Shaping a nanobody against a Flavobacterium T9SS type A sorting domain

How can a nanobody grip a surface that is partly oily and partly polar? The site on this Flavobacterium protein, a T9SS type A sorting domain-containing protein, mixes methionine, isoleucine and valine with amides, hydroxyls and charged groups. A binder has to cover the nonpolar side chains while giving any polar group it buries a partner in place of water.

The target sequence is: MNRTQVNTNFYTIYPNPSNNIVNIDLKDQENQPEKRATITGELFDMMGQSKSKVEISNNKATFSVRGLNKGIYVLKIHINDKVESHQIAVE

The starting nanobody is: EVQLVESGGGLVQAGGSLRLSCAASGSTSGILIMGWYRQAPGKQRVVVASITNGGNAYYSNSVKGRFTISRDNAKNTVYLQMNSLKPEDTAVYYCWLLRSFDGDYWGQGTQVTVSS

Residues are numbered sequentially along each chain, without an antibody numbering scheme. Every structure and outcome here is a computational prediction, and nothing has been measured. Each mutant is made from the baseline, the best design so far, and compared with it. All changes are in the binder.

1. Q: Binder S100, in CDR3, makes a backbone-to-backbone hydrogen bond with target S85. What does S100Y do? A: The mutant ranks far lower and is dropped. It has no reliably predicted binding position, so its contacts cannot be read. A plausible inference is that a ring is too bulky where the two backbones run so close.

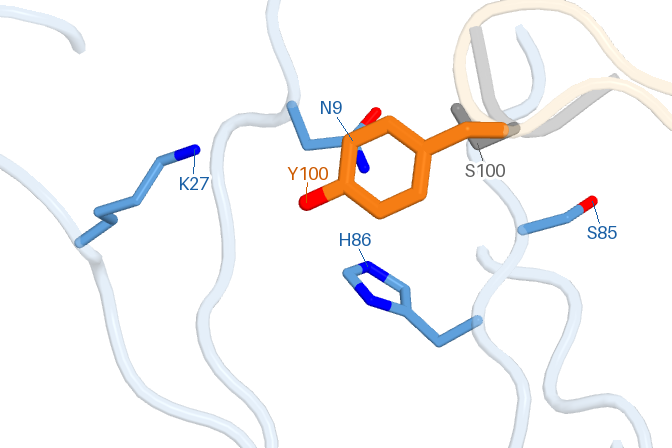
S100Y overlaid on the earlier design's pose near target N9, K27, S85 and H86, with the old side chain gray, the new one orange and target residues blue. Each close-up shows one of several predicted models, with close polar atoms joined by dashes; the text follows the consensus of the predictions, so the two can differ.

2. Q: In CDR2, binder T52 rests against target I72. How does T52N fare? A: The modelled interaction gets much stronger, and this mutant becomes the baseline. N52 hydrogen-bonds to target Q87, and binder I33 gains contact with target V74. Asparagine reaches farther than threonine, and its amide probably suits the glutamine because each can donate and accept hydrogen bonds.

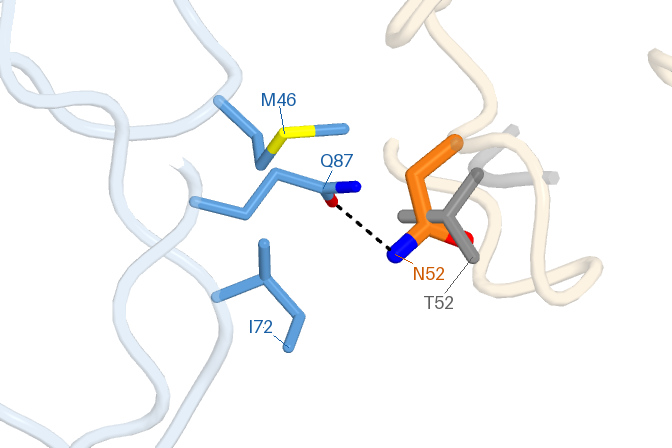
T52N with target M46, I72 and Q87.

3. Q: In this baseline, binder S100 keeps its backbone pairing with target S85 and also hydrogen-bonds to target N9 and, through its side chain, to the S85 backbone. What follows from S100I? A: It underperforms badly in silico and is discarded. Again the prediction settles on no dependable pose. Isoleucine adds bulk and removes the hydroxyl, and either could be costly in this polar spot.

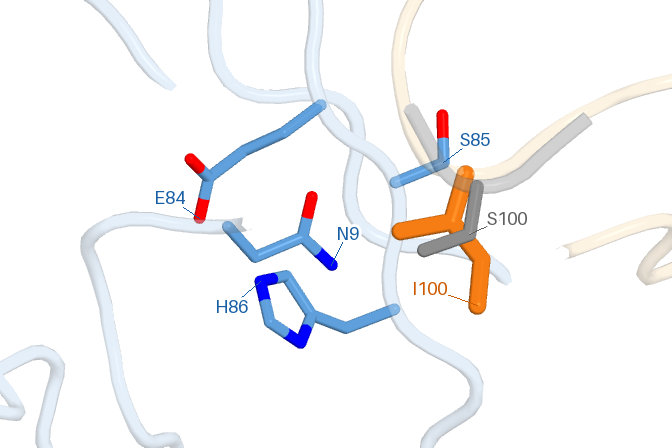
S100I overlaid on the earlier design's pose near target N9, E84, S85 and H86.

4. Q: Binder Y58, in CDR2, lies against target M46 and I72 and hydrogen-bonds to the I72 backbone. What is the effect of Y58E? A: The change is expected to enhance affinity and joins T52N in the baseline. E58 contacts target M46 and M47, and binder N52 now meets M46 too, although binder D102 loses a backbone hydrogen bond to target V83. No salt bridge appears. Perhaps the slimmer side chain lets CDR2 settle against the methionines while its charged tip stays in water.

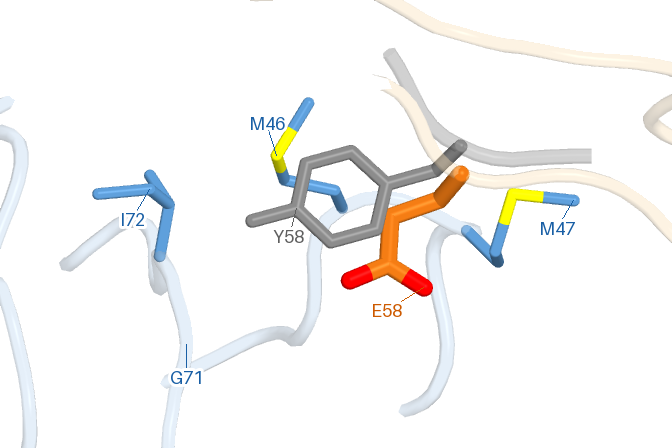
Y58E with target M46, M47, G71 and I72.

5. Q: Binder N56, in CDR2, touches target I72. What comes of N56I? A: The ranking is essentially unchanged, so N56 stays. I56 touches the same isoleucine, and binder N52 adds close contact with target Q87. A more hydrophobic partner for I72 apparently offers little from this position.

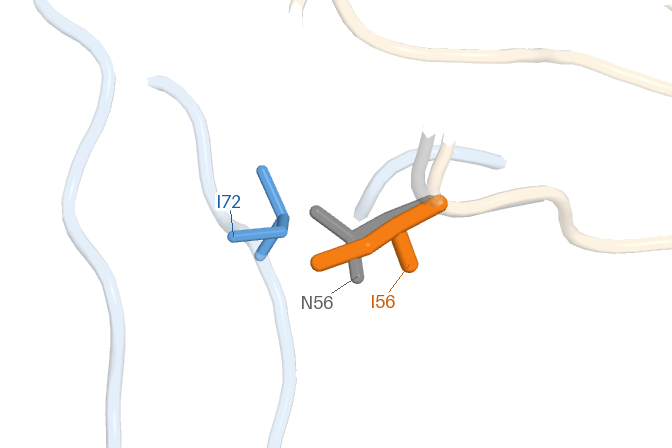
N56I with target I72.

6. Q: Binder Y59, in CDR2, only grazes target M47, while binder F101, in CDR3, lies along the target loop of N7, T8 and N9. How do Y59W and F101Q do together? A: The pair ranks lower and is not kept. W59 still grazes M47, Q101 merely brushes target N9 and V83, and binder S29 and R99 lose their hydrogen bonds to N7. Reduced coverage of the loop is a likely cause, though neither change is isolated.

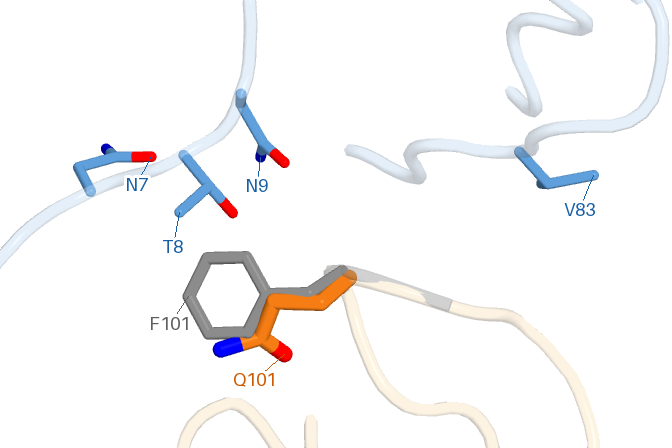
F101Q with target N7, T8, N9 and V83.

7. Q: What happens when F101V alone replaces the binder ring that covers target N7, T8 and N9? A: The mutant performs about as well in silico, and the baseline stands. V101 contacts only N7, and binder S50 gains contact with target M46. Hydrogen bonds from binder S29 and R99 to N7, and from binder S100 to N9, disappear. These bonds seem individually less essential than they look, and a small nonpolar side chain can suffice here.

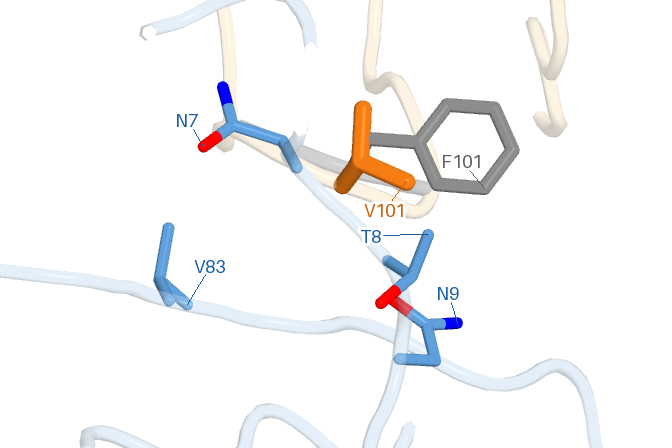
F101V with target N7, T8, N9 and V83.

8. Q: Binder I51, in CDR2, makes glancing contact with target M46. Where does I51T rank? A: It comes out about level and is not adopted. T51 is just as peripheral, while binder N52 trades close contact with M46 for contact with target Q87. Position 51 probably contributes little directly.

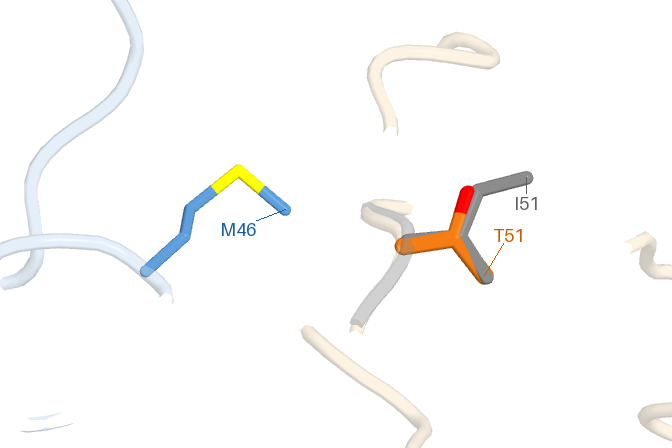
I51T with target M46.

9. Q: Next to that same I51, binder N52 touches target M46 and hydrogen-bonds to target Q87. What do I51L and N52F do in combination? A: The modelled interaction gets much weaker, and both are dropped. L51 has no consistent target contact. F52 lies against target I72 and Q87 but cannot hydrogen-bond through its side chain. Binder N53 also loses its bond to Q87, and binder S29 and R99 lose theirs to target N7. Covering Q87 without a polar partner may explain the result, although I51L could contribute.

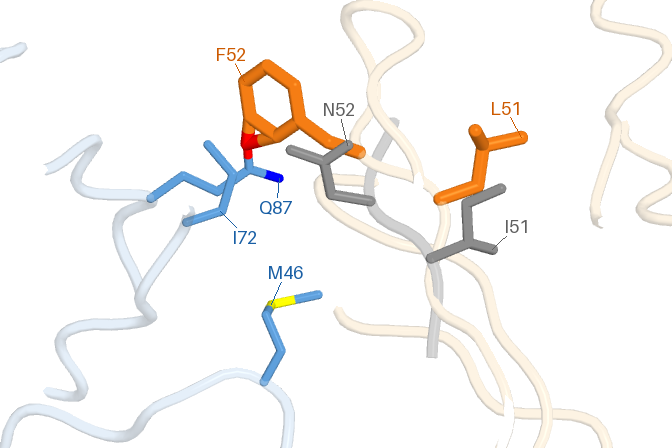
N52F and I51L with target M46, I72 and Q87.

10. Q: Binder L32, in CDR1, sits against target S85 and Q87, and binder Y59 skims target M47. What is the result of L32F with Y59W? A: A large reduction in affinity is expected, so the baseline holds. F32 touches S85, H86 and Q87, while W59 remains marginal. Binder S100 loses its side-chain hydrogen bonds to target N9 and the S85 backbone, and binder R99 loses its bond to target N7. The larger ring may crowd CDR3 along the strand, but Y59W is not ruled out.

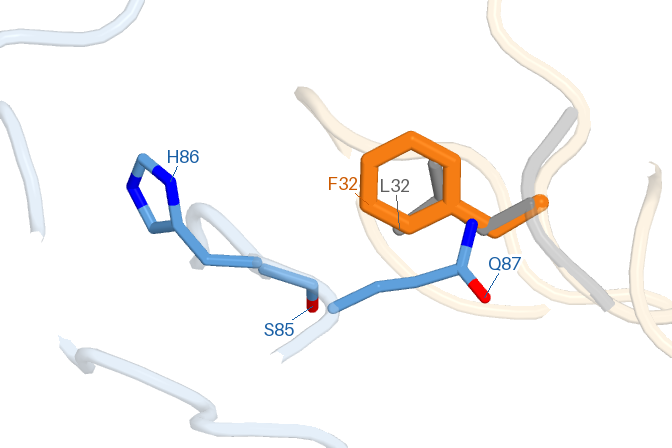
L32F with target S85, H86 and Q87.

11. Q: Binder E58 contacts target M46 and M47, and binder S100 hydrogen-bonds to target N9 and S85. How does E58M with S100N compare? A: This mutant ranks far below the baseline and is set aside. M58 contacts the same methionines. N100 keeps only the backbone pairing with S85, and binder S29 and R99 let go of target N7. The pattern suggests that an amide cannot stand in for the short hydroxyl, though the pair leaves the cause uncertain.

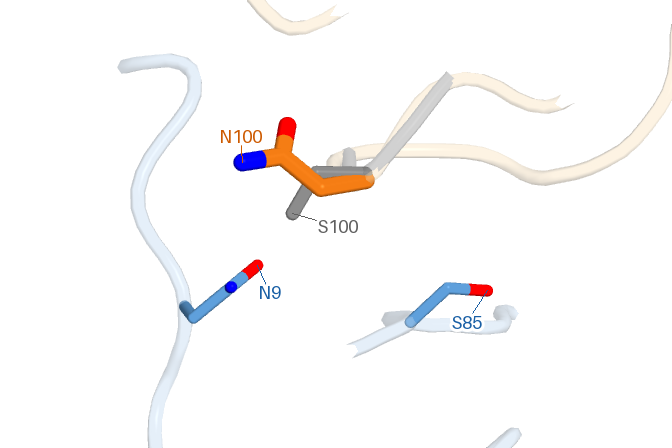
S100N with target N9 and S85.

12. Q: Binder N53, in CDR2, hydrogen-bonds to target Q87. What does N53E bring? A: Predicted affinity hardly moves, and N53 is retained. E53 finds no lasting contact. Binder L32 loses touch with Q87, while binder N52 shifts its close contact from target M46 to Q87. The bond from position 53 seems dispensable, perhaps because N52 still partners the glutamine.

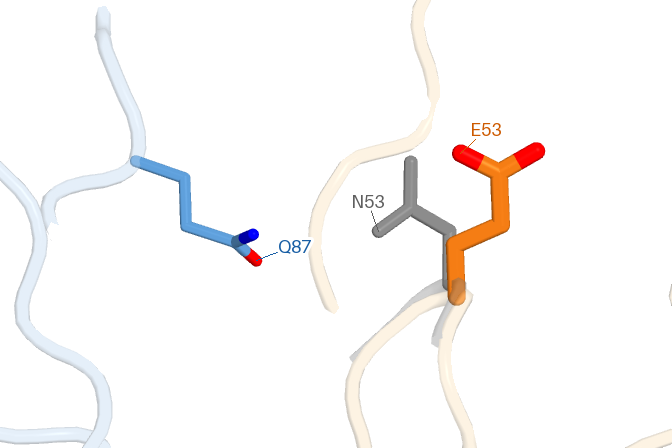
N53E with target Q87.

13. Q: Binder S50, in CDR2, hydrogen-bonds to the backbone of target M46, and binder S100 bonds to target N9 and S85. What happens with S50V and S100T? A: The mutant outperforms the baseline in silico, and both changes are carried forward. V50 nestles against M46, and T100 preserves serine's hydrogen bonds. Binder I33 loses contact with target V74, and the salt bridge from binder D104 to target K76 goes. Valine plausibly suits the oily methionine, while threonine keeps the hydroxyl and may favor an extended backbone. Neither can be credited alone.

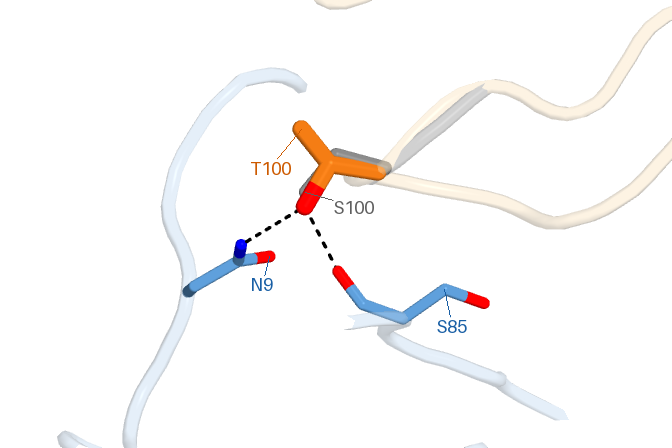
S100T with target N9 and S85.

14. Q: Binder F101 still covers target N7, T8 and N9. How does F101Y fare? A: The modelled interaction is about as strong as before, so phenylalanine stays. Y101 covers the same residues. The ring seems to do the same job, with the added hydroxyl finding no useful partner.

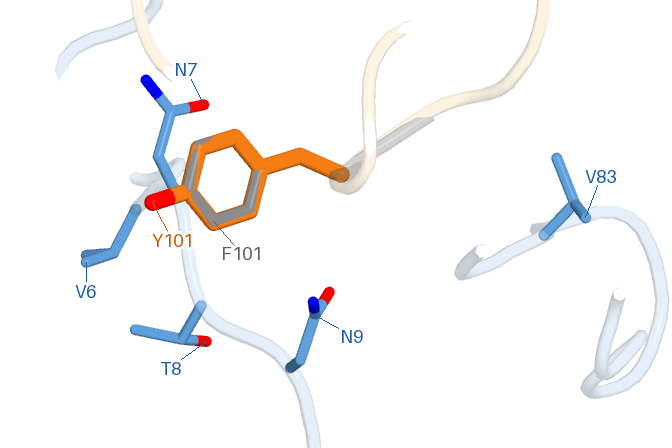
F101Y with target V6, N7, T8, N9 and V83.

15. Q: What does F101D do to the same binder contact with target N7, T8 and N9? A: It ranks lower and is left behind. D101 only brushes target V6, T8, N9 and V83, and binder R99 loses its bond to N7. Since valine is tolerated in an earlier baseline, small size is an incomplete explanation. A carboxylate probably pays to shed water here without gaining a positive partner.

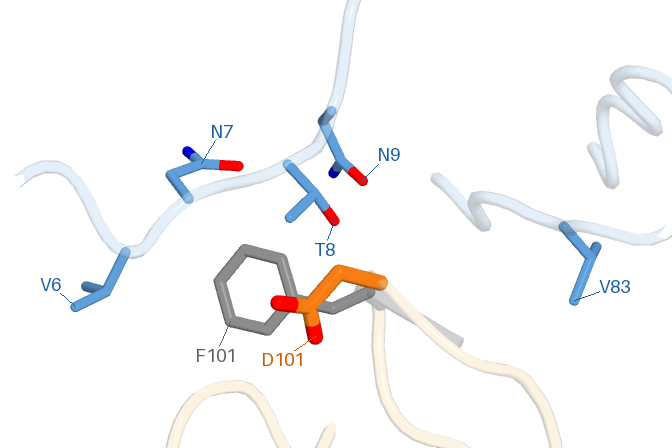
F101D with target V6, N7, T8, N9 and V83.

16. Q: Binder S29, in CDR1, hydrogen-bonds to target N7, on the loop that binder F101 covers. What follows from S29K with F101L? A: The pair is expected to reduce affinity and is not kept. K29 makes no stable contact, L101 touches only target T8, and binder R99 loses its bond to N7. A looser hold on the loop may be responsible, but F101V loses similar contacts without penalty, so the contacts do not settle it.

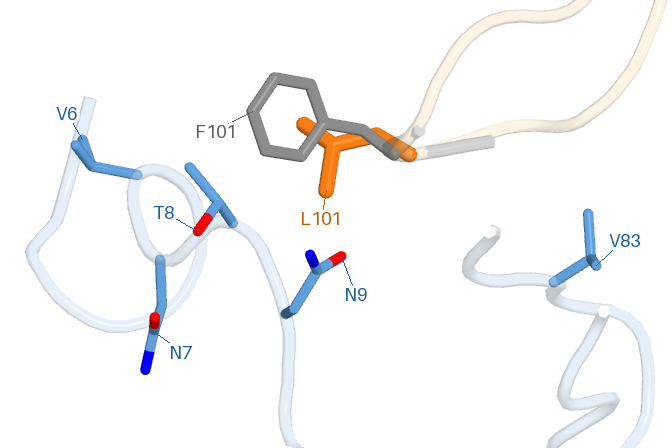
F101L with target V6, N7, T8, N9 and V83.

17. Q: Binder N52 touches target M46 and bonds to target Q87, while binder E58 contacts target M46 and M47. How do N52L and E58Y do together? A: They underperform by a wide margin in silico, leaving the baseline in place. L52 and Y58 both lie against target I72, and the interface rearranges. Binder L32 moves from target S85 and Q87 to H86, and binder I33 leaves M46. In the binder framework, Y37 bonds to the M46 backbone and V46 meets M47. Losing the amide and restoring the less favored tyrosine probably both contribute.

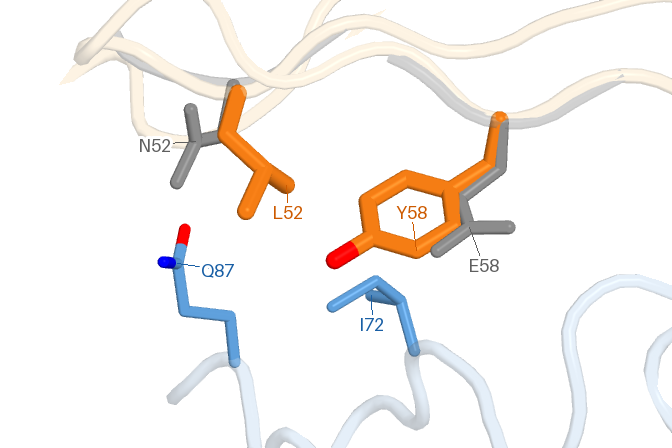
N52L and E58Y near target I72 and Q87, with the old binder overlaid on the new pose.

The best design overall is mutant 13, carrying S50V, T52N, Y58E and S100T. It ranks far higher than the starting nanobody, and its interface is predicted with confidence.

Its sequence is: EVQLVESGGGLVQAGGSLRLSCAASGSTSGILIMGWYRQAPGKQRVVVAVINNGGNAEYSNSVKGRFTISRDNAKNTVYLQMNSLKPEDTAVYYCWLLRTFDGDYWGQGTQVTVSS

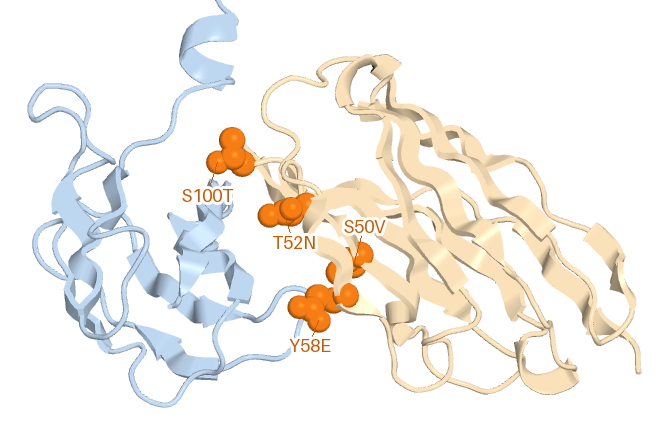
The whole final complex, with the target pale blue, the binder pale orange and side chains that differ from the start as orange spheres.

What does this target want from a binder? Along the target strand holding S85 and Q87, the predictions favor small, well-placed polar groups. Binder position 52 does best with asparagine, whose amide partners Q87. Position 100 suits serine or threonine, pairing backbones with S85 while the hydroxyl serves that strand and target N9. Binder L32 and L98 supply nonpolar contact beside this strand.

At target M46 and M47, the favored design uses compact nonpolar side chains at binder I33, V47 and V50, with glutamate preferred to tyrosine at 58. Over the target loop from N7 to N9, binder position 101 accepts phenylalanine, tyrosine or valine. The substitutions tried alone at 51, 53 and 56 make little predicted difference.

The predictions argue against tyrosine or isoleucine at 100 and aspartate at 101. They also caution against large hydrophobic residues at 52, phenylalanine at 32, asparagine at 100, glutamine at 101 and tryptophan at 59, although each of these is tested only alongside another change.